# A nanobody against tumor necrosis factor, alpha-induced protein 8-like protein 2 A

Target sequence: MEAFSSKDMAMQAQKKILSRMASKSVAQMFIDDNSSEVLDELYRVSKEHSGNRAEAQKVVKNMIKIAVKVGVLFRHEKFSAEELSIAQEFRKKLHHGAMTAISFQEVEFTFDKSVMINLLSDCRDLLLKLVEKHLTPKSLDRIRHVFNHYSNPELLTHLYDPQGNLWSNLSKICSGLNRMIEEGKL

Starting nanobody, numbered sequentially along the chain: QVQLQESGGGLVQAGGSLRLSCAASGSIDDILAMGWYRQAPGKEREFVAGILLERYAEYADSVKGRFTISRDNAKNTVYLQMNSLKPEDTAVYYCAVAVIDLGGRRISDISAYDYWGQGTQVTVSS

The two are predicted to dock like this:
Amino acid sequence: MEAFSSKDMAMQAQKKILSRMASKSVAQMFIDDNSSEVLDELYRVSKEHSGNRAEAQKVVKNMIKIAVKVGVLFRHEKFSAEELSIAQEFRKKLHHGAMTAISFQEVEFTFDKSVMINLLSDCRDLLLKLVEKHLTPKSLDRIRHVFNHYSNPELLTHLYDPQGNLWSNLSKICSGLNRMIEEGKL
Amino acid sequence: QVQLQESGGGLVQAGGSLRLSCAASGSIDDILAMGWYRQAPGKEREFVAGILLERYAEYADSVKGRFTISRDNAKNTVYLQMNSLKPEDTAVYYCAVAVIDLGGRRISDISAYDYWGQGTQVTVSS
Repeated sequence: MEAFSSKDMAMQAQKKILSRMASKSVAQMFIDDNSSEVLDELYRVSKEHSGNRAEAQKVVKNMIKIAVKVGVLFRHEKFSAEELSIAQEFRKKLHHGAMTAISFQEVEFTFDKSVMINLLSDCRDLLLKLVEKHLTPKSLDRIRHVFNHYSNPELLTHLYDPQGNLWSNLSKICSGLNRMIEEGKL
Repeated sequence: QVQLQESGGGLVQAGGSLRLSCAASGSIDDILAMGWYRQAPGKEREFVAGILLERYAEYADSVKGRFTISRDNAKNTVYLQMNSLKPEDTAVYYCAVAVIDLGGRRISDISAYDYWGQGTQVTVSS
């Protein structure tokens, strides 16, 4: 595969399902263009750091599966008032994490991997708390898998090395995160 | 690539009970909803019961209080317990699954489902 695209991956899986239905608009409801760009770069980071294409694809697939299930729960109003408060806290922590990730690249000598690990762990724990009464243990394991994968200290050190081969990928991730913040999505 | 196999249909006297099963195999980790539909001769296929994300059941008004949908979380098998059966419950019963985002559609919307089983006949004699 010459290039990876999370939008293409989601659409390819859906094409097998939807080939009998002949509708591309359903597939595009899962991933917008900005989210797809960030997921693509997260895939490339995972692949380049680990050298394991199958693992990198699995991490991205798990992110998509989690997002779909959380979206279904939200749209069908399955969250209690307490859980909606946890969802707001999760969104705030994710926003803070995104702003911190951007700032660590923009401002020289500020990167602190322990700060990133703690922010990612907090997001993971909030998301688990939000969905623990609604989803199966397999889905909870997918959440842990995704967040633990990107909380890896060696991955974060590699990612934030200005002289490393992942710096341009980080720049594209941060650009995508910033656009999502500007659009009110984060 | 989800495959569905229904079982448990048959002939039963009015007032009796049947339990339908639908075993899902293949890419079963992705299932967002499972449902039962039925089709009597000369009629359109209609919603009977459905379960969202293995937890949230919905029922057609005509079967509420008589039918119970449940799922075995370990097996990806959905069950329809049918009690107090009436002759008007006579139909072919179809299992269906949704694996793609429902797109805001309710689980009672037939267009929400991506895969269908072959059906099992339920006949209720008076």

Every structure and outcome here reflects a computed view of the interface, and none was measured in the lab.

## Step 1: Glu54→Arg and Tyr115→Ser

In the computational screen, Glu54→Arg with Tyr115→Ser was predicted to weaken binding sharply. Glu54 in the binder's CDR2 had grazed the target's Thr136, while Tyr115 in CDR3 had no stable contact. The variant could not be placed reliably, and those sparse contacts did not explain why. The starting nanobody remained the working design.

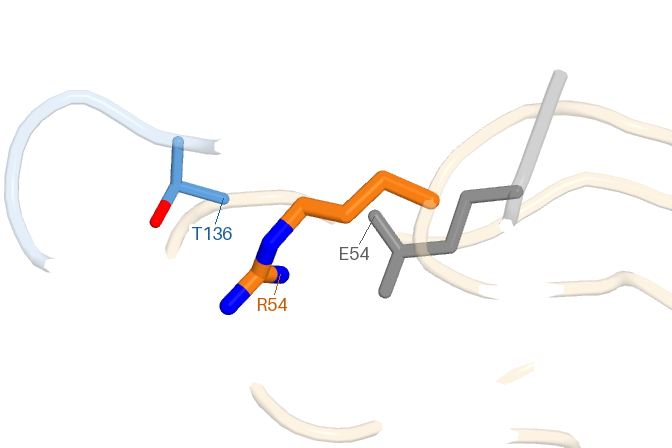
Glu54→Arg beside the target's Thr136, with the old side chain gray, the new one orange and target residues blue. Each close-up shows one of several predicted models, with close polar atoms joined by dashes; the description keeps to bonds found in a majority of the models.

## Step 2: Asp30→Tyr and Arg105→Tyr

In the variant with Asp30→Tyr and Arg105→Tyr, predicted recognition of the target was poorer than in the working design. Asp30 in CDR1 had brushed the target's Lys65, and the backbone of Arg105 in CDR3 had hydrogen-bonded to the target's His76. No dependable pose emerged, and the pair was dropped. Losing an acid near a lysine may have hurt, though neither replacement was isolated.

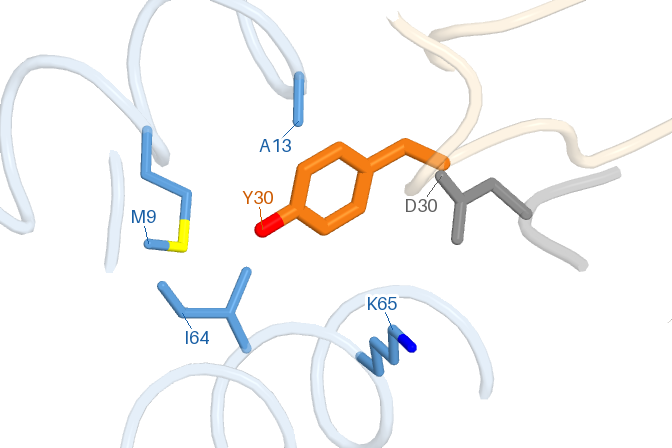
Asp30→Tyr with the target's Met9, Ala13, Ile64 and Lys65.

## Step 3: Leu32→Val

The binder with Leu32→Val was expected to bind less avidly than the working design. Leu32 in CDR1 had rested against the target's helical Val68 and Val72, whereas the shorter valine only skimmed Val68. The pose moved and the binder's Arg105 lost its hydrogen bond. Leucine was retained, its longer reach apparently useful in this pose.

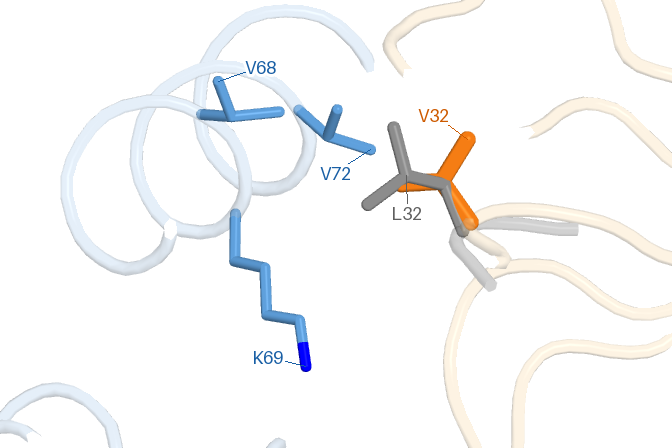
Leu32→Val with the target's Val68, Lys69 and Val72.

## Step 4: Asp101→Tyr

Under Asp101→Tyr, modelled binding was worse. Asp101 in CDR3 had formed a salt bridge with the target's Arg75, which a bulky, neutral tyrosine could not reproduce. That loss may explain why the variant had no settled pose. Aspartate stayed.

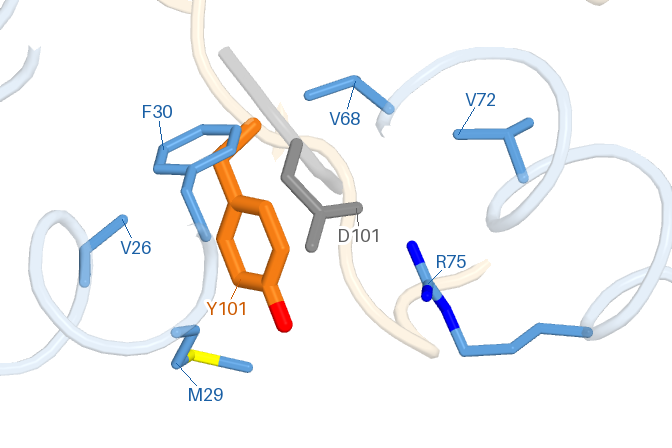
Asp101→Tyr laid onto the earlier pose, near the target's Val68, Val72 and Arg75.

## Step 5: Leu53→Tyr and Glu54→Phe

Leu53→Tyr with Glu54→Phe was predicted to weaken binding greatly. Leu53 in CDR2 had nestled against the target's Lys69, Val72 and Leu73, while Glu54 lay at the margin by the target's Thr136. Two adjacent rings may have crowded this helix face, although the variant's placement was too uncertain to tell. Neither was kept.

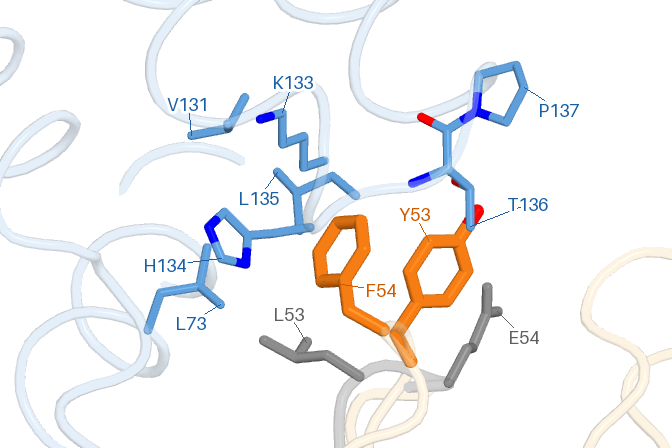
Leu53→Tyr and Glu54→Phe laid onto the earlier pose, near the target's Leu73, His134 and Thr136.

## Step 6: Ile100→Asn

In the Ile100→Asn variant, computed recognition was about equal to that of the working design. Ile100 in CDR3 had made a glancing contact with the target's Val26; in a shifted pose, asparagine leaned on the target's Arg20 instead. The position seemed to tolerate a polar side chain, but isoleucine was retained.

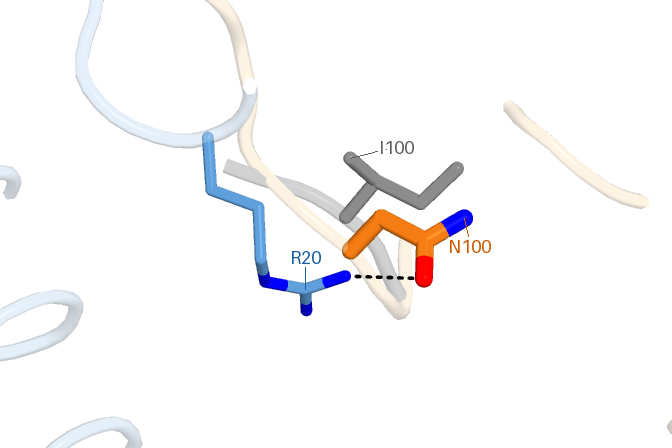
Ile100→Asn near the target's Arg20, with the old binder laid onto the new pose.

## Step 7: Asp30→Asn and Arg106→Tyr

The binder with Asp30→Asn and Arg106→Tyr was expected to bind less avidly than the working design. Asp30 had sat near the target's Lys65, and Arg106 in CDR3 had no lasting partner. The pose became uncertain and both were discarded. Asparagine preserved aspartate's shape without its charge, again hinting that the acid mattered, but the tyrosine could also have been responsible.

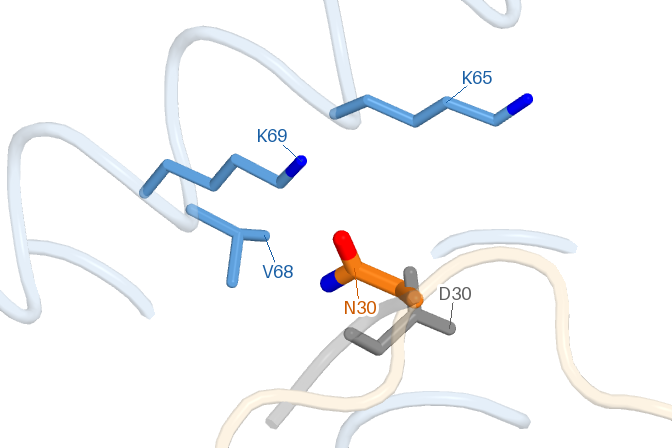
Asp30→Asn with the target's Lys65, Val68 and Lys69.

## Step 8: Leu53→Ile and Asp114→Tyr

Under Leu53→Ile and Asp114→Tyr, predicted binding was worse. Asp114 in CDR3 had no consistent contact, so suspicion fell on position 53, where isoleucine's branch near the backbone may have fitted the target's Lys69, Val72 and Leu73 poorly. With two replacements and no trustworthy pose, that remained an inference. Both were set aside.

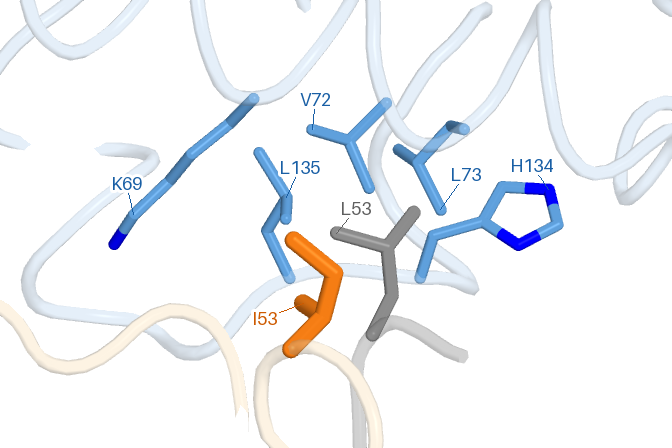
Leu53→Ile with the target's Lys69, Val72 and Leu73.

## Step 9: Leu52→Ile and Glu54→Gly

In the screen, Leu52→Ile with Glu54→Gly was predicted to strengthen binding. In CDR2, Leu52 had lain against the target's Val72 and His76; isoleucine kept only His76, and glycine gave up the faint contact with Thr136.

The gains appeared elsewhere as the binder repositioned. Its Glu58 formed a salt bridge with the target's Lys78, its Arg106 hydrogen-bonded to the backbone of the target's Arg75, and the backbone of its Ile107 took over from Arg105 in bonding to His76. These links probably outweighed the losses, though neither replacement could be credited alone. This variant became the working design.

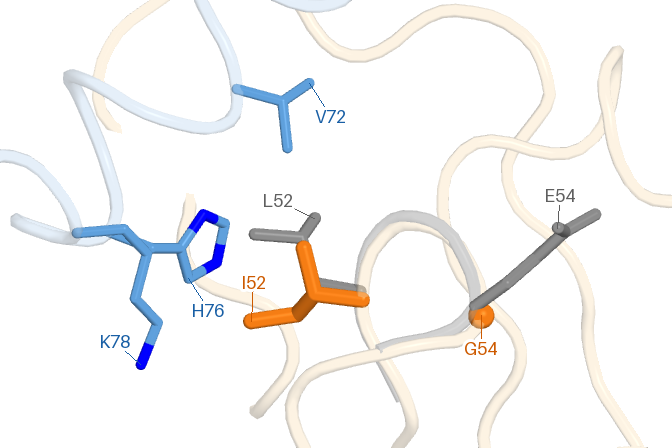
Leu52→Ile and Glu54→Gly near the target's Val72, His76 and Lys78, with the old binder laid onto the new pose.

## Step 10: Ile52→Pro

In the Ile52→Pro variant, predicted recognition was far poorer than in the working design. Ile52 had pressed against the target's His76, and no convincing pose survived its replacement. Proline has less reach and restricts the backbone, so it may have distorted CDR2. Isoleucine stayed.

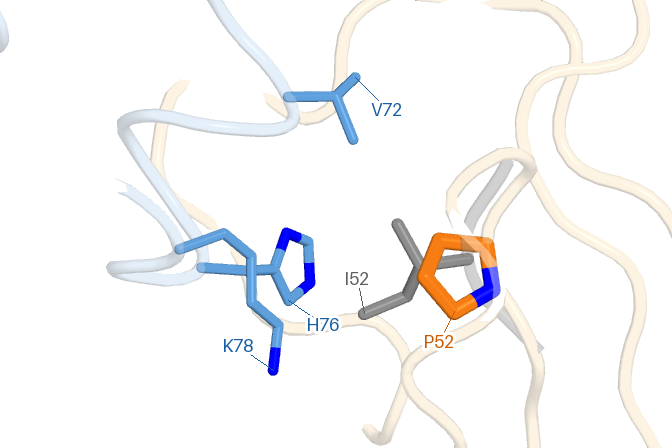
Ile52→Pro laid onto the earlier pose, near the target's Val72, His76 and Lys78.

## Step 11: Asp30→Ser and Ser111→Gly

The binder with Asp30→Ser and Ser111→Gly was expected to bind much less avidly than the working design. Asp30 by then formed a salt bridge with the target's Lys65, while Ser111 in CDR3 had no regular contact. The variant lacked a reliable pose and was dropped. Losing the charge pair was a plausible cause, though glycine might also have loosened CDR3.

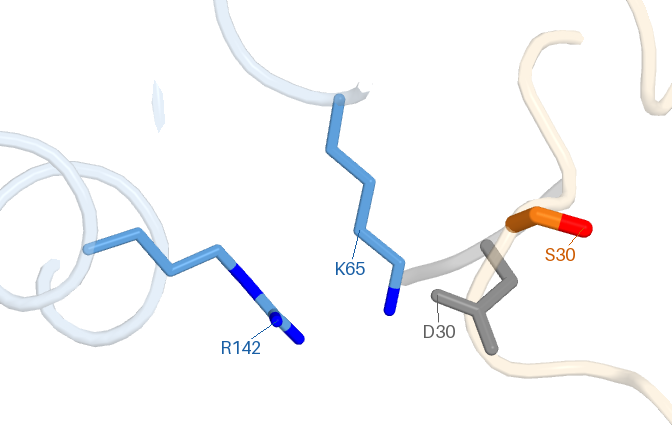
Asp30→Ser laid onto the earlier pose, near the target's Lys65 and Arg142.

## Step 12: Arg55→Gly

Under Arg55→Gly, computed binding was much worse. Arg55 in CDR2 had hydrogen-bonded to the backbone of the target's Lys133 and lain along His134. Glycine had no side chain for either job, which probably left the binder without an anchor and its placement unresolved. Arginine was kept.

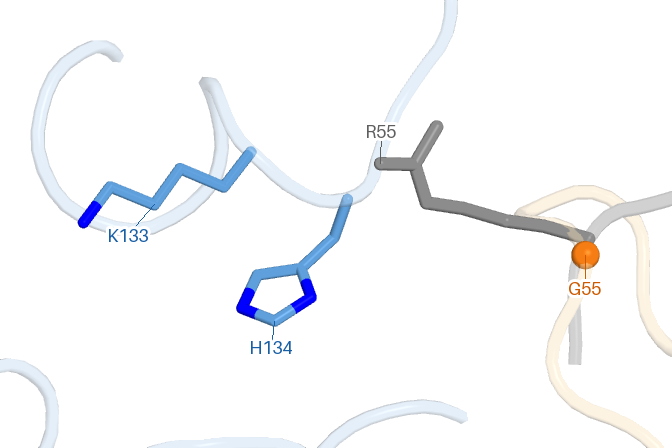
Arg55→Gly laid onto the earlier pose, near the target's Lys133 and His134.

## Step 13: Leu32→Val and Gly103→Ala

Leu32→Val with Gly103→Ala was predicted to leave binding essentially unchanged. Position 32 traded the target's Val68 for Val72, and alanine in CDR3 lightly met the target's Ile17, Met21, Gly71 and Arg75, where glycine had no firm contact. The pose shifted and the binder's Glu58 lost its salt bridge. Unlike in step 3, valine was tolerated, perhaps because of the different pose or the alanine. Neither was adopted.

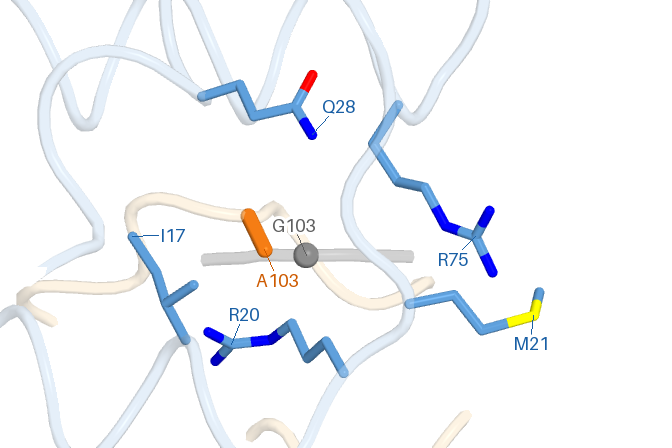
Gly103→Ala with the target's Ile17, Met21 and Arg75.

## Step 14: Leu53→Arg

In the Leu53→Arg variant, modelled recognition was far poorer than in the working design. Leucine had covered the target's Val72, Leu73 and Lys69; with arginine, no clear pose was found. A long, positive side chain probably suited neither the hydrophobic patch nor the neighboring lysine, so leucine remained.

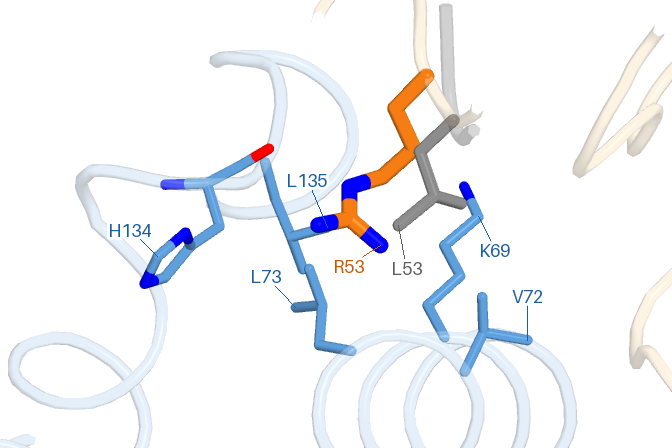
Leu53→Arg laid onto the earlier pose, near the target's Lys69, Val72 and Leu73.

## Step 15: Ile52→Val

The binder with Ile52→Val was expected to bind less avidly than the working design. Valine, one carbon shorter, lost the target's His76 and only grazed Val72. The binder moved, breaking its Asp29 and Glu58 salt bridges to the target's Arg142 and Lys78, along with its Arg106 hydrogen bond. Reaching His76 seemed to steady the wider interface, and isoleucine was retained.

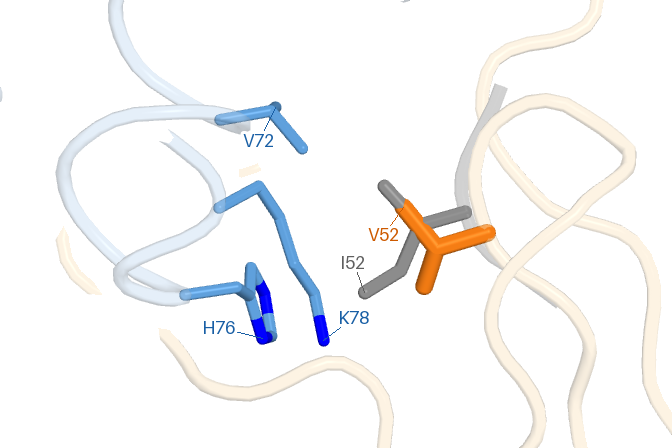
Ile52→Val with the target's Val72, His76 and Lys78.

## Step 16: Ser111→Lys

Under Ser111→Lys, predicted binding was better. Serine had no persistent contact, whereas Lys111 hydrogen-bonded through its backbone to the target's Arg20, and the binder's Ile100 settled against the target's Ile17. Since the new bond did not use the side chain, lysine may have acted by adjusting the shape of CDR3. It joined the working design.

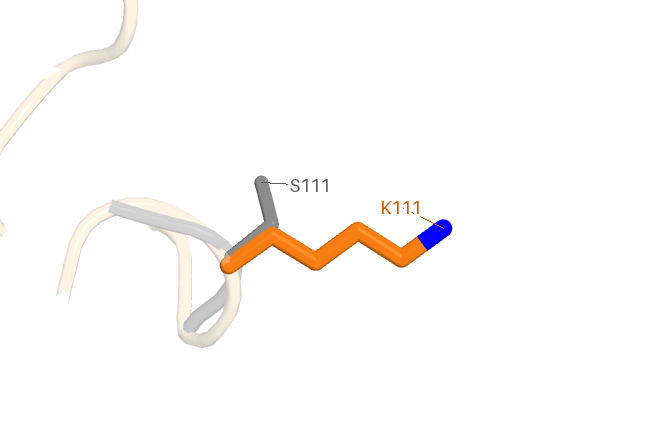
Ser111→Lys with the old binder laid onto the new pose and no target residue close enough to draw.

## Step 17: Gly103→Lys

In the screen, Gly103→Lys was predicted to leave binding about the same. Glycine had brushed the target's Met21 and Ser23, while lysine found no stable partner. In a shifted pose, the binder's Arg105 gained a backbone hydrogen bond to the target's Arg75, but the contacts from step 16 disappeared. The changes apparently cancelled, and glycine stayed.

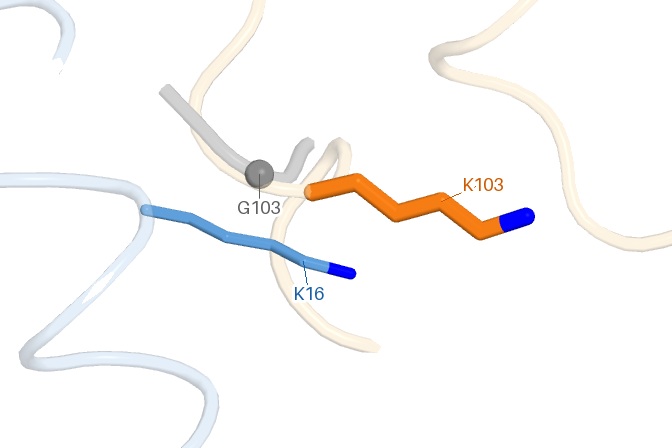
Gly103→Lys near the target's Lys16, with the old binder laid onto the new pose.

## Step 18: Arg105→Gly

In the Arg105→Gly variant, predicted recognition improved over the working design. Arg105 had sat close to the target's Arg20, pairing two positive charges. With glycine, the backbones of binder residues 105 and 101 both hydrogen-bonded to the target's Arg75, although Lys111 lost its bond to Arg20. Relief of repulsion and a more pliable loop probably helped, and the replacement was carried forward.

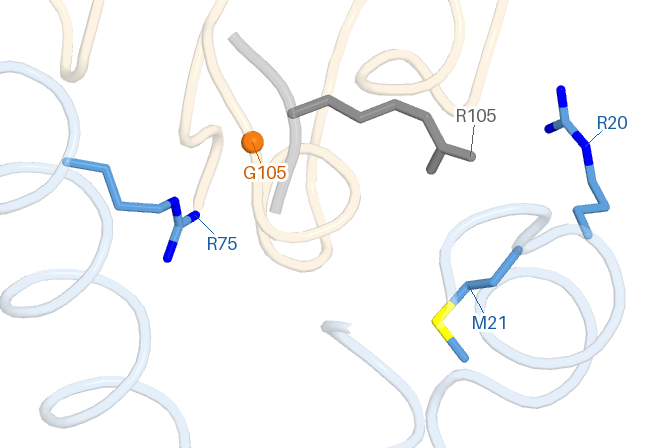
Arg105→Gly with the target's Arg20, Met21 and Arg75.

## The final design

The best design combined Leu52→Ile, Glu54→Gly, Arg105→Gly and Ser111→Lys. It was predicted to bind far better than the starting nanobody, with moderate confidence in the modelled interface.

Final sequence: QVQLQESGGGLVQAGGSLRLSCAASGSIDDILAMGWYRQAPGKEREFVAGIILGRYAEYADSVKGRFTISRDNAKNTVYLQMNSLKPEDTAVYYCAVAVIDLGGGRISDIKAYDYWGQGTQVTVSS

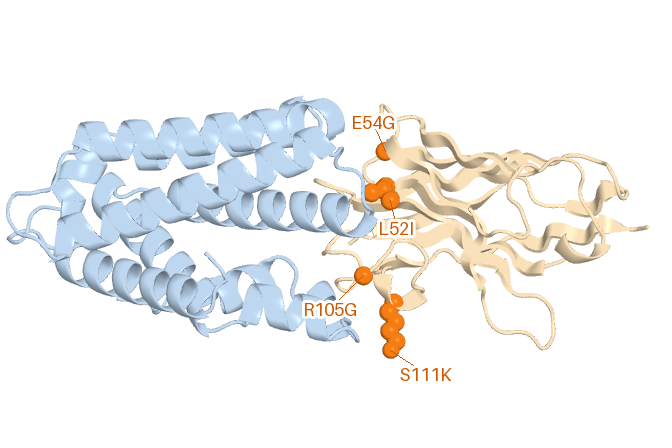
The whole final complex, with the target pale blue, the binder pale orange and side chains that differ from the start as orange spheres.

## What this target wants from a binder

The predictions favored hydrophobic side chains along the target's helix from Val68 to His76: binder Leu53 against Lys69 and Leu73, Ile52 against His76, Leu32 against Val68 and Leu102 against Val72. Acids at binder positions 29 and 30 complemented the target's Lys65, Lys69 and Arg142, while binder Arg55 and Tyr56 supplied packing and hydrogen bonds at the target's His134.

In CDR3, the predictions favored a loop that offered its backbone to the target. Binder Asp101, Gly104 and Gly105 bonded to Arg75 in this way, and Ile107 to His76, with Arg106 engaging both target residues. Lysine was preferred to serine at binder position 111, although it had no direct contact in the final model.

The changes to avoid in the binder, according to these predictions, were valine or proline at 52, arginine at 53, glycine at 55, tyrosine at 101 and a return to arginine at 105 beside the target's Arg20. Removing the acid at 30, placing isoleucine at 53 or adding bulk at 53 and 54 also fared poorly, though these were tested only in pairs.